Engineer: The target is a TBC1 domain-containing protein from Sauria: MSDDDRKEVVNIQTWINKPDIKHHFPCSEVKESGHMFPSHLLVTTTHMYCLREIVSRKGFAYIQSRQALNAVVKITSKKKHPELITFKYGNSTASGIEILAIERYLIPNAGDATKAIKLQIMKVLDALES

The starting binder is a nanobody: EVQLVESGGGLVQPGRSLTLSCAASGFTFDNDVLGWYRQAPGKQRELVAAILDGRTDYADSVKGRFTISRDNAKNSIYLQMNSLRPEDTALYYCAKLAFDLDDDSGGGIKVYWGQGTQVTVSS

How does it sit, numbering each chain sequentially?

Analyst: All structures and binding effects here are computed, not measured. Binder Val33, Leu47, Leu52 and Leu97 cover a target helix around Leu119 and Met122, while binder Asp53, Arg55 and Asp57 form salt bridges with target Lys115, Asp112 and Lys123. CDR3 reaches across to the target strand around Val73 and Ile75.

Engineer: What does binder aspartate 103 to glutamate do?

Analyst: Predicted affinity is much higher, and this candidate becomes the incumbent. In CDR3, Asp103 only grazes target Lys78. Glu103 forms a salt bridge with it, rests against target Thr76 and makes a backbone hydrogen bond with target Lys88. The extra methylene probably supplies the reach. Binder Asp102 and Ser105 also gain hydrogen bonds to target Lys74.

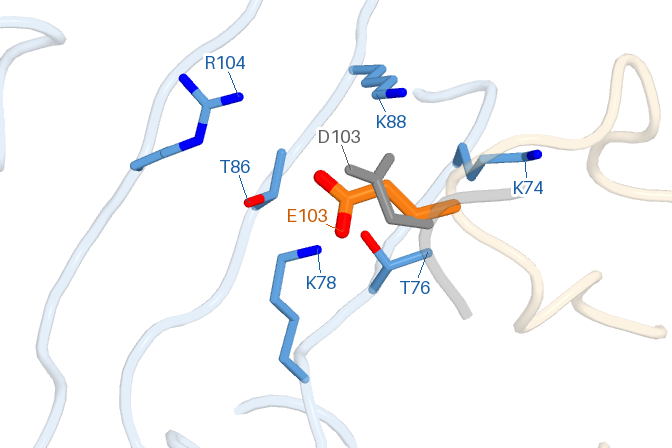
Aspartate 103 to glutamate, old side chain gray and new orange, with target residues including Thr76, Lys78 and Lys88 in blue. These views use one predicted model apiece and draw its polar contacts as dashes; the discussion ignores those that don't recur across predictions.

Engineer: And arginine 55 to isoleucine, in CDR2?

Analyst: The predicted effect is negative, so Arg55 stays. Isoleucine still meets target Lys115 and Leu119 but gives up Ala116 and the salt bridge to Asp112. Losing that charge pair is the likely cost.

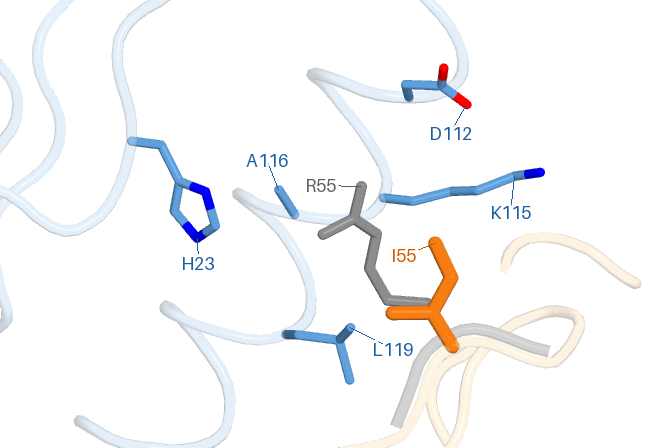
Arginine 55 to isoleucine, beside target Asp112, Lys115 and Leu119.

Engineer: How about arginine 55 to alanine with glutamate 103 to aspartate?

Analyst: The pair is predicted to be strongly deleterious and is dropped. Ala55 hardly reaches the target helix, Asp103 has no stable partner, and binder Ser105 releases target Lys74. Both shortened side chains lose contacts, so either could contribute.

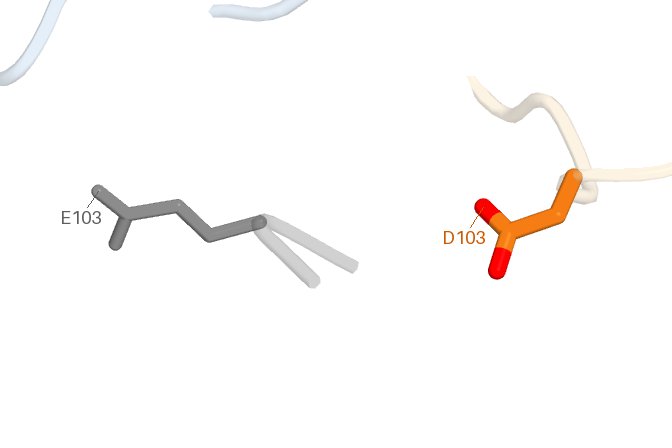
Glutamate 103 to aspartate, with the old binder superimposed on the new pose.

Engineer: Leucine 101 to aspartate with glycine 107 to lysine, both in CDR3?

Analyst: Predicted affinity is higher, and both mutations are kept. Position 101 remains at the fringe near target Thr76, and position 107 retains its backbone hydrogen bond to target Lys74. Binder Phe99 regains contact with target Ile121, while binder Ser105 loses a backbone bond. These shifts don't clearly explain the gain or assign it to either mutation.

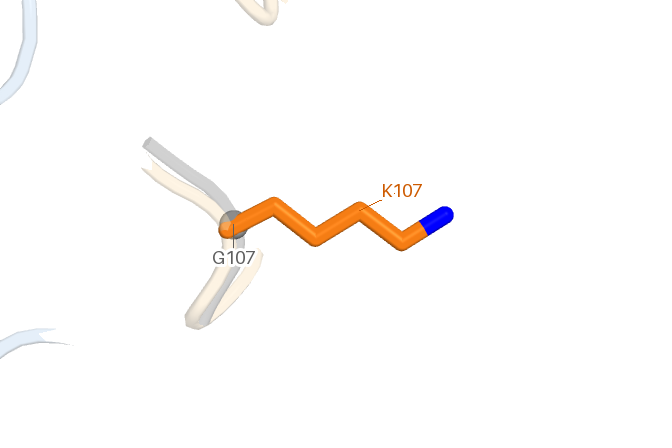
Glycine 107 to lysine in the binder.

Engineer: What about arginine 55 to lysine plus glycine 108 to arginine?

Analyst: The predicted effect is strongly negative, so the incumbent stands. Lys55 keeps target Leu119 but lets go of Lys115 and Ala116. Arg108 leans on target Ile97, which glycine only brushed, yet binder Gly106 loses its backbone bond to that residue. The added bulk may displace the loop, though neither mutation is isolated.

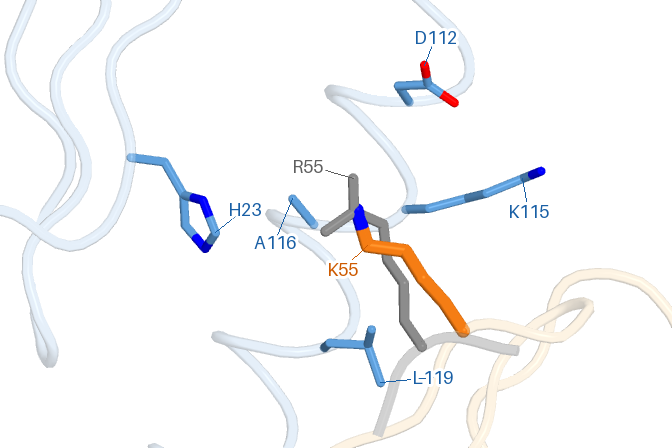
Arginine 55 to lysine, near target Lys115, Ala116 and Leu119.

Engineer: Glycine 35 to arginine with aspartate 100 to serine?

Analyst: Predicted affinity is far lower, and neither is kept. The complex cannot be modelled reliably, so the new contacts are unknown. In the incumbent, CDR1's Gly35 lies near target Met122 and CDR3's Asp100 pairs with target Lys74. Forcing a large charged group against methionine and removing a salt bridge could each hurt.

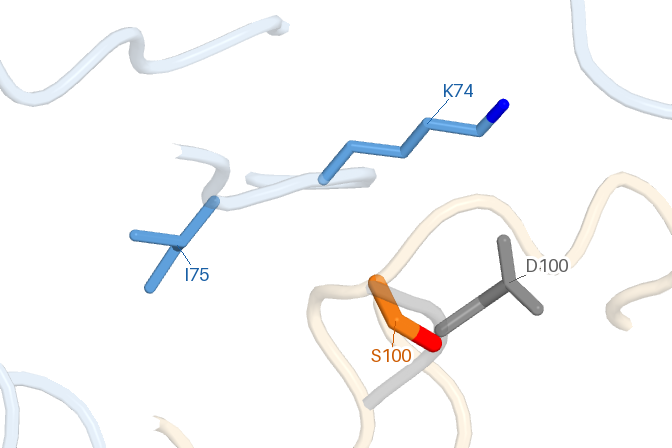
Aspartate 100 to serine, beside target Lys74 and Ile75.

Engineer: How does leucine 97 to tryptophan fare?

Analyst: It is predicted to be deleterious, so leucine remains. This CDR3 residue nestles against target Ile121, Met122 and Leu125, and tryptophan trades Ile121 for Asp126. Binder Tyr37 also loses its hold on target Met122, suggesting that the large ring disturbs neighboring packing.

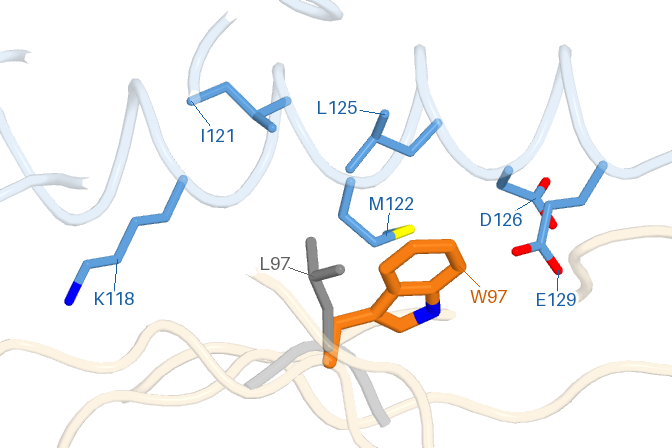
Leucine 97 to tryptophan, with target Ile121, Met122, Leu125 and Asp126.

Engineer: And leucine 34 to methionine with alanine 50 to glycine?

Analyst: Together they are predicted to be neutral and are not adopted. These CDR1 and CDR2 positions only skim the helix near target Met122, before and after. Binder Ile109 loses its backbone bond to target Val73 without evident cost.

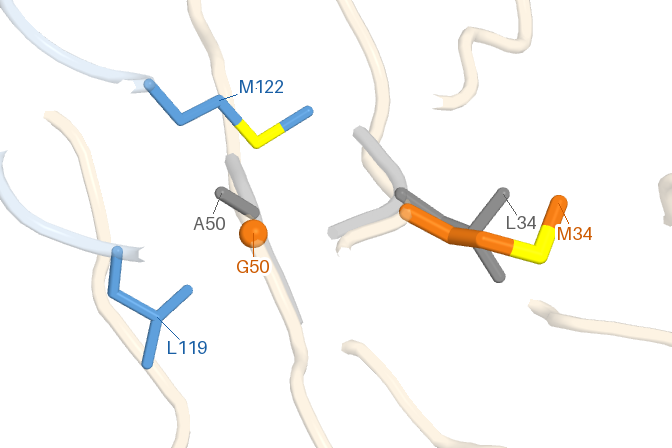
Alanine 50 to glycine and leucine 34 to methionine, near target Leu119 and Met122.

Engineer: What does arginine 55 to isoleucine do on the present incumbent?

Analyst: Predicted affinity is essentially unchanged, and the incumbent stays. Here Arg55 already lacks its salt bridge to target Asp112, and isoleucine preserves the contacts with target Lys115 and Leu119. That probably explains why the same mutation was costly earlier: there was a charge pair to lose.

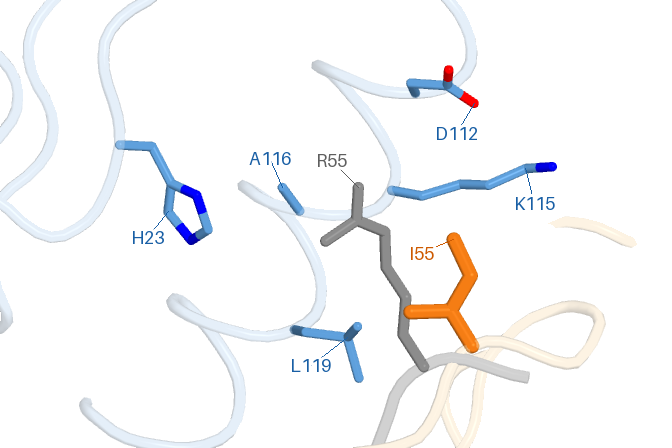
Arginine 55 to isoleucine, with target Asp112, Lys115 and Leu119.

Engineer: Aspartate 101 to serine together with serine 105 to threonine?

Analyst: The predicted effect is negative, and both are discarded. Ser101 remains peripheral, and Thr105 adds a backbone hydrogen bond to target Lys74. However, binder Asp100 loses its salt bridge to that lysine, and backbone bonds to target Lys88 and Ile97 disappear. Losses across CDR3 seem to outweigh the local gain.

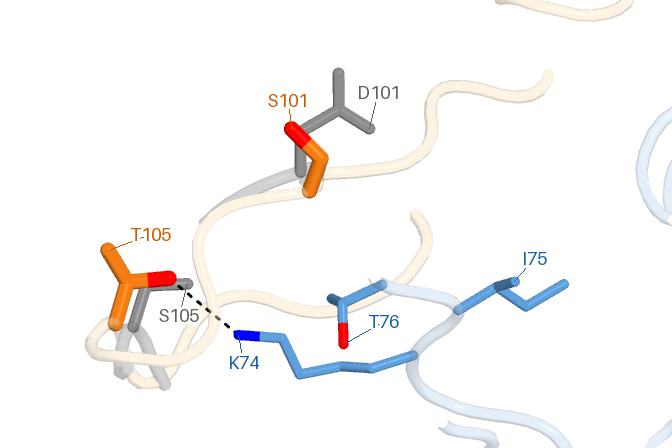
Aspartate 101 to serine and serine 105 to threonine, by target Lys74, Ile75 and Thr76.

Engineer: What about threonine 56 to methionine?

Analyst: The mutation is predicted to be neutral and is left out. Neither side chain at this CDR2 position makes lasting contact with the target.

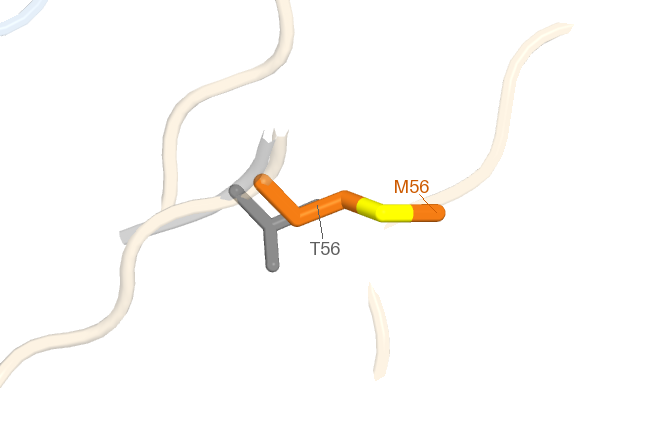
Threonine 56 to methionine in the binder.

Engineer: Phenylalanine 29 to serine with arginine 55 to isoleucine?

Analyst: The predicted effect is positive, making this candidate the incumbent. Ile55 again lies against target Lys115 and Leu119, while position 29 in CDR1 has no stable target contact either way. Binder Tyr37 exchanges packing against target Met122 for hydrogen bonds to the backbone of target Lys123 and Leu125. Since Ile55 alone was neutral on this background, Ser29 probably helps indirectly, perhaps only in combination.

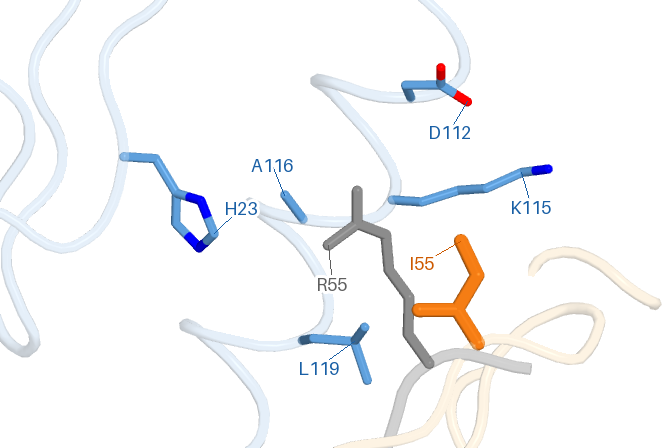
Arginine 55 to isoleucine, alongside target Lys115, Ala116 and Leu119.

Engineer: How about glycine 35 to alanine and glycine 106 to alanine?

Analyst: Predicted affinity is lower, so both glycines stay. Ala106 preserves the backbone bond to target Ile97. Ala35 now presses on target Met122, but binder Leu47 loses that residue and binder Tyr37 loses its new hydrogen bonds. Even a methyl group may crowd this spot, though the paired mutations leave that uncertain.

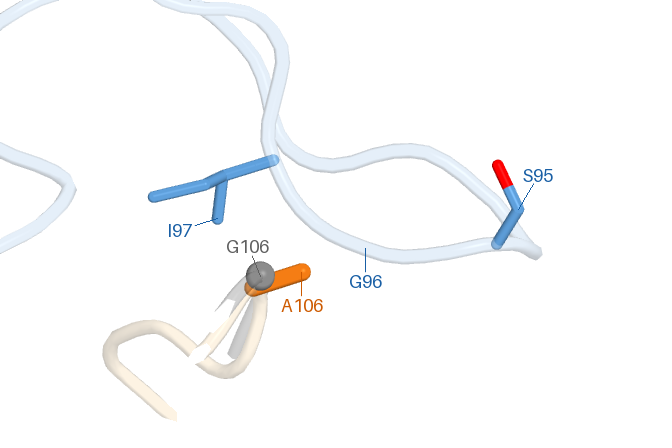
Glycine 106 to alanine, beside target Ser95, Gly96 and Ile97.

Engineer: Aspartate 101 to glycine with glutamate 103 to aspartate?

Analyst: This candidate is predicted to be deleterious and is set aside. Asp103 forms its salt bridge with target Lys88 instead of Lys78, and binder Asp100 and Ser105 lose bonds to target Lys74. Gly101 stays marginal. A shorter acid, a more flexible loop, or both may be responsible.

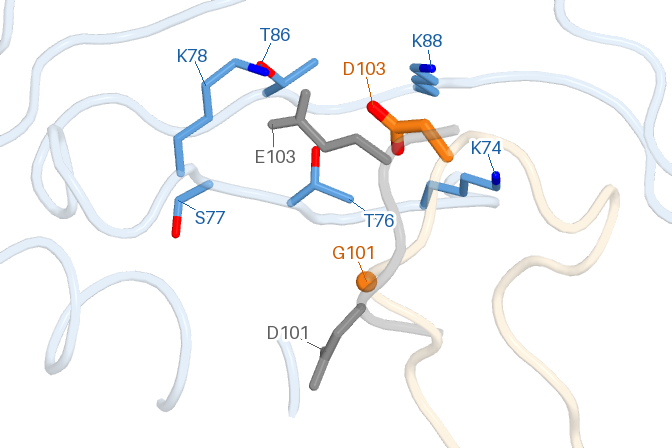
Glutamate 103 to aspartate and aspartate 101 to glycine, with target Lys74, Thr76, Lys78 and Lys88.

Engineer: And leucine 34 to phenylalanine with isoleucine 109 to valine?

Analyst: The predicted effect is neutral, leaving the incumbent in place. Phe34 hardly engages target Met122, like leucine before it. Val109 keeps both the packing and the backbone bond with target Val73, so a smaller branched side chain appears sufficient.

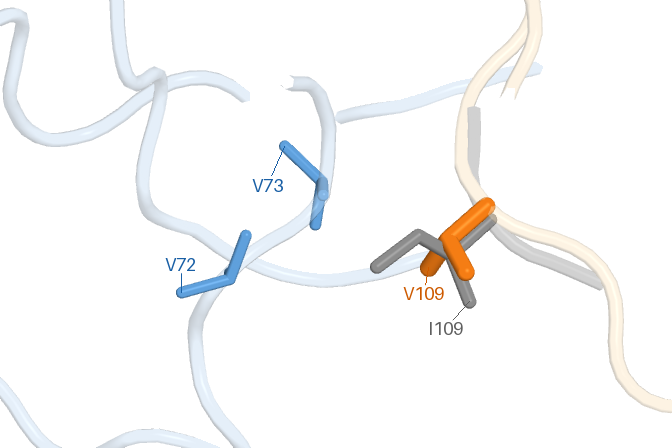
Isoleucine 109 to valine, next to target Val72 and Val73.

Engineer: What does alanine 95 to tryptophan do?

Analyst: Predicted affinity is much lower, and alanine is retained. At the base of CDR3, Ala95 just reaches target Met122 and Leu125. Tryptophan contacts Met122 directly, but binder Val33 loses that contact, and binder Tyr37 loses its bonds to the backbone of target Met122 and Lys123. The ring probably wedges into an already filled space.

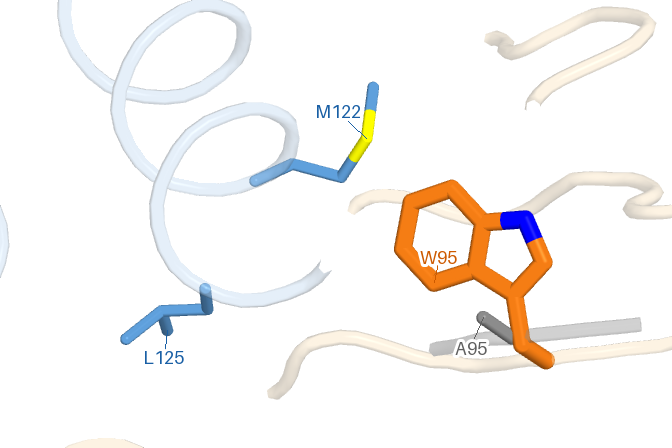
Alanine 95 to tryptophan, with target Met122 and Leu125.

Engineer: Glycine 106 to proline?

Analyst: It is predicted to be neutral and is not carried forward. Proline maintains the backbone bond to target Ile97, although binder Ser105 loses a hydrogen bond to target Lys74. The loop seems to tolerate rigidity here.

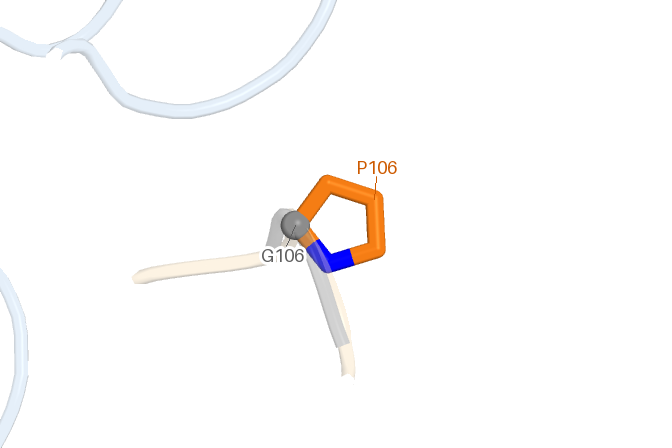
Glycine 106 to proline in the binder.

Engineer: Which design comes out best overall?

Analyst: It combines phenylalanine 29 to serine, arginine 55 to isoleucine, leucine 101 to aspartate, aspartate 103 to glutamate and glycine 107 to lysine. Its predicted affinity is far higher than the starting design's, and its interface is modelled with confidence.

Its sequence is: EVQLVESGGGLVQPGRSLTLSCAASGFTSDNDVLGWYRQAPGKQRELVAAILDGITDYADSVKGRFTISRDNAKNSIYLQMNSLRPEDTALYYCAKLAFDDDEDSGKGIKVYWGQGTQVTVSS

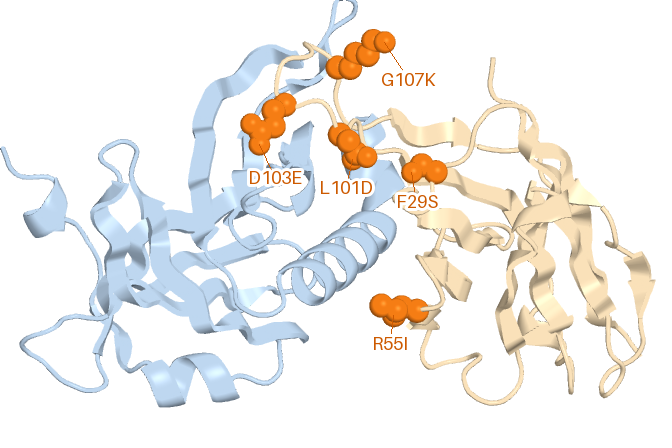
The final complex, target pale blue and binder pale orange, with side chains that differ from the start as orange spheres.

Engineer: So what does this target want from a binder?

Analyst: Along the helix bearing target Leu119, Met122 and Leu125, the predictions favor medium-sized hydrophobic residues: binder Val33, Leu47, Leu52 and Leu97, with Tyr37 bonding to the target backbone. Binder Asp53, Asp57 and Arg45 match the surrounding charges. Position 55 accepts isoleucine where arginine has no salt bridge to lose.

Along the strands, they favor an acidic CDR3, with binder Asp100 facing target Lys74 and glutamate, rather than aspartate, at 103 reaching target Lys78. Binder positions 106 and 109 pair through their backbones and tolerate some substitution.

They disfavor added bulk around target Met122, so keep binder 35 and 95 small and 97 a leucine. A new contact there tends to cost existing ones.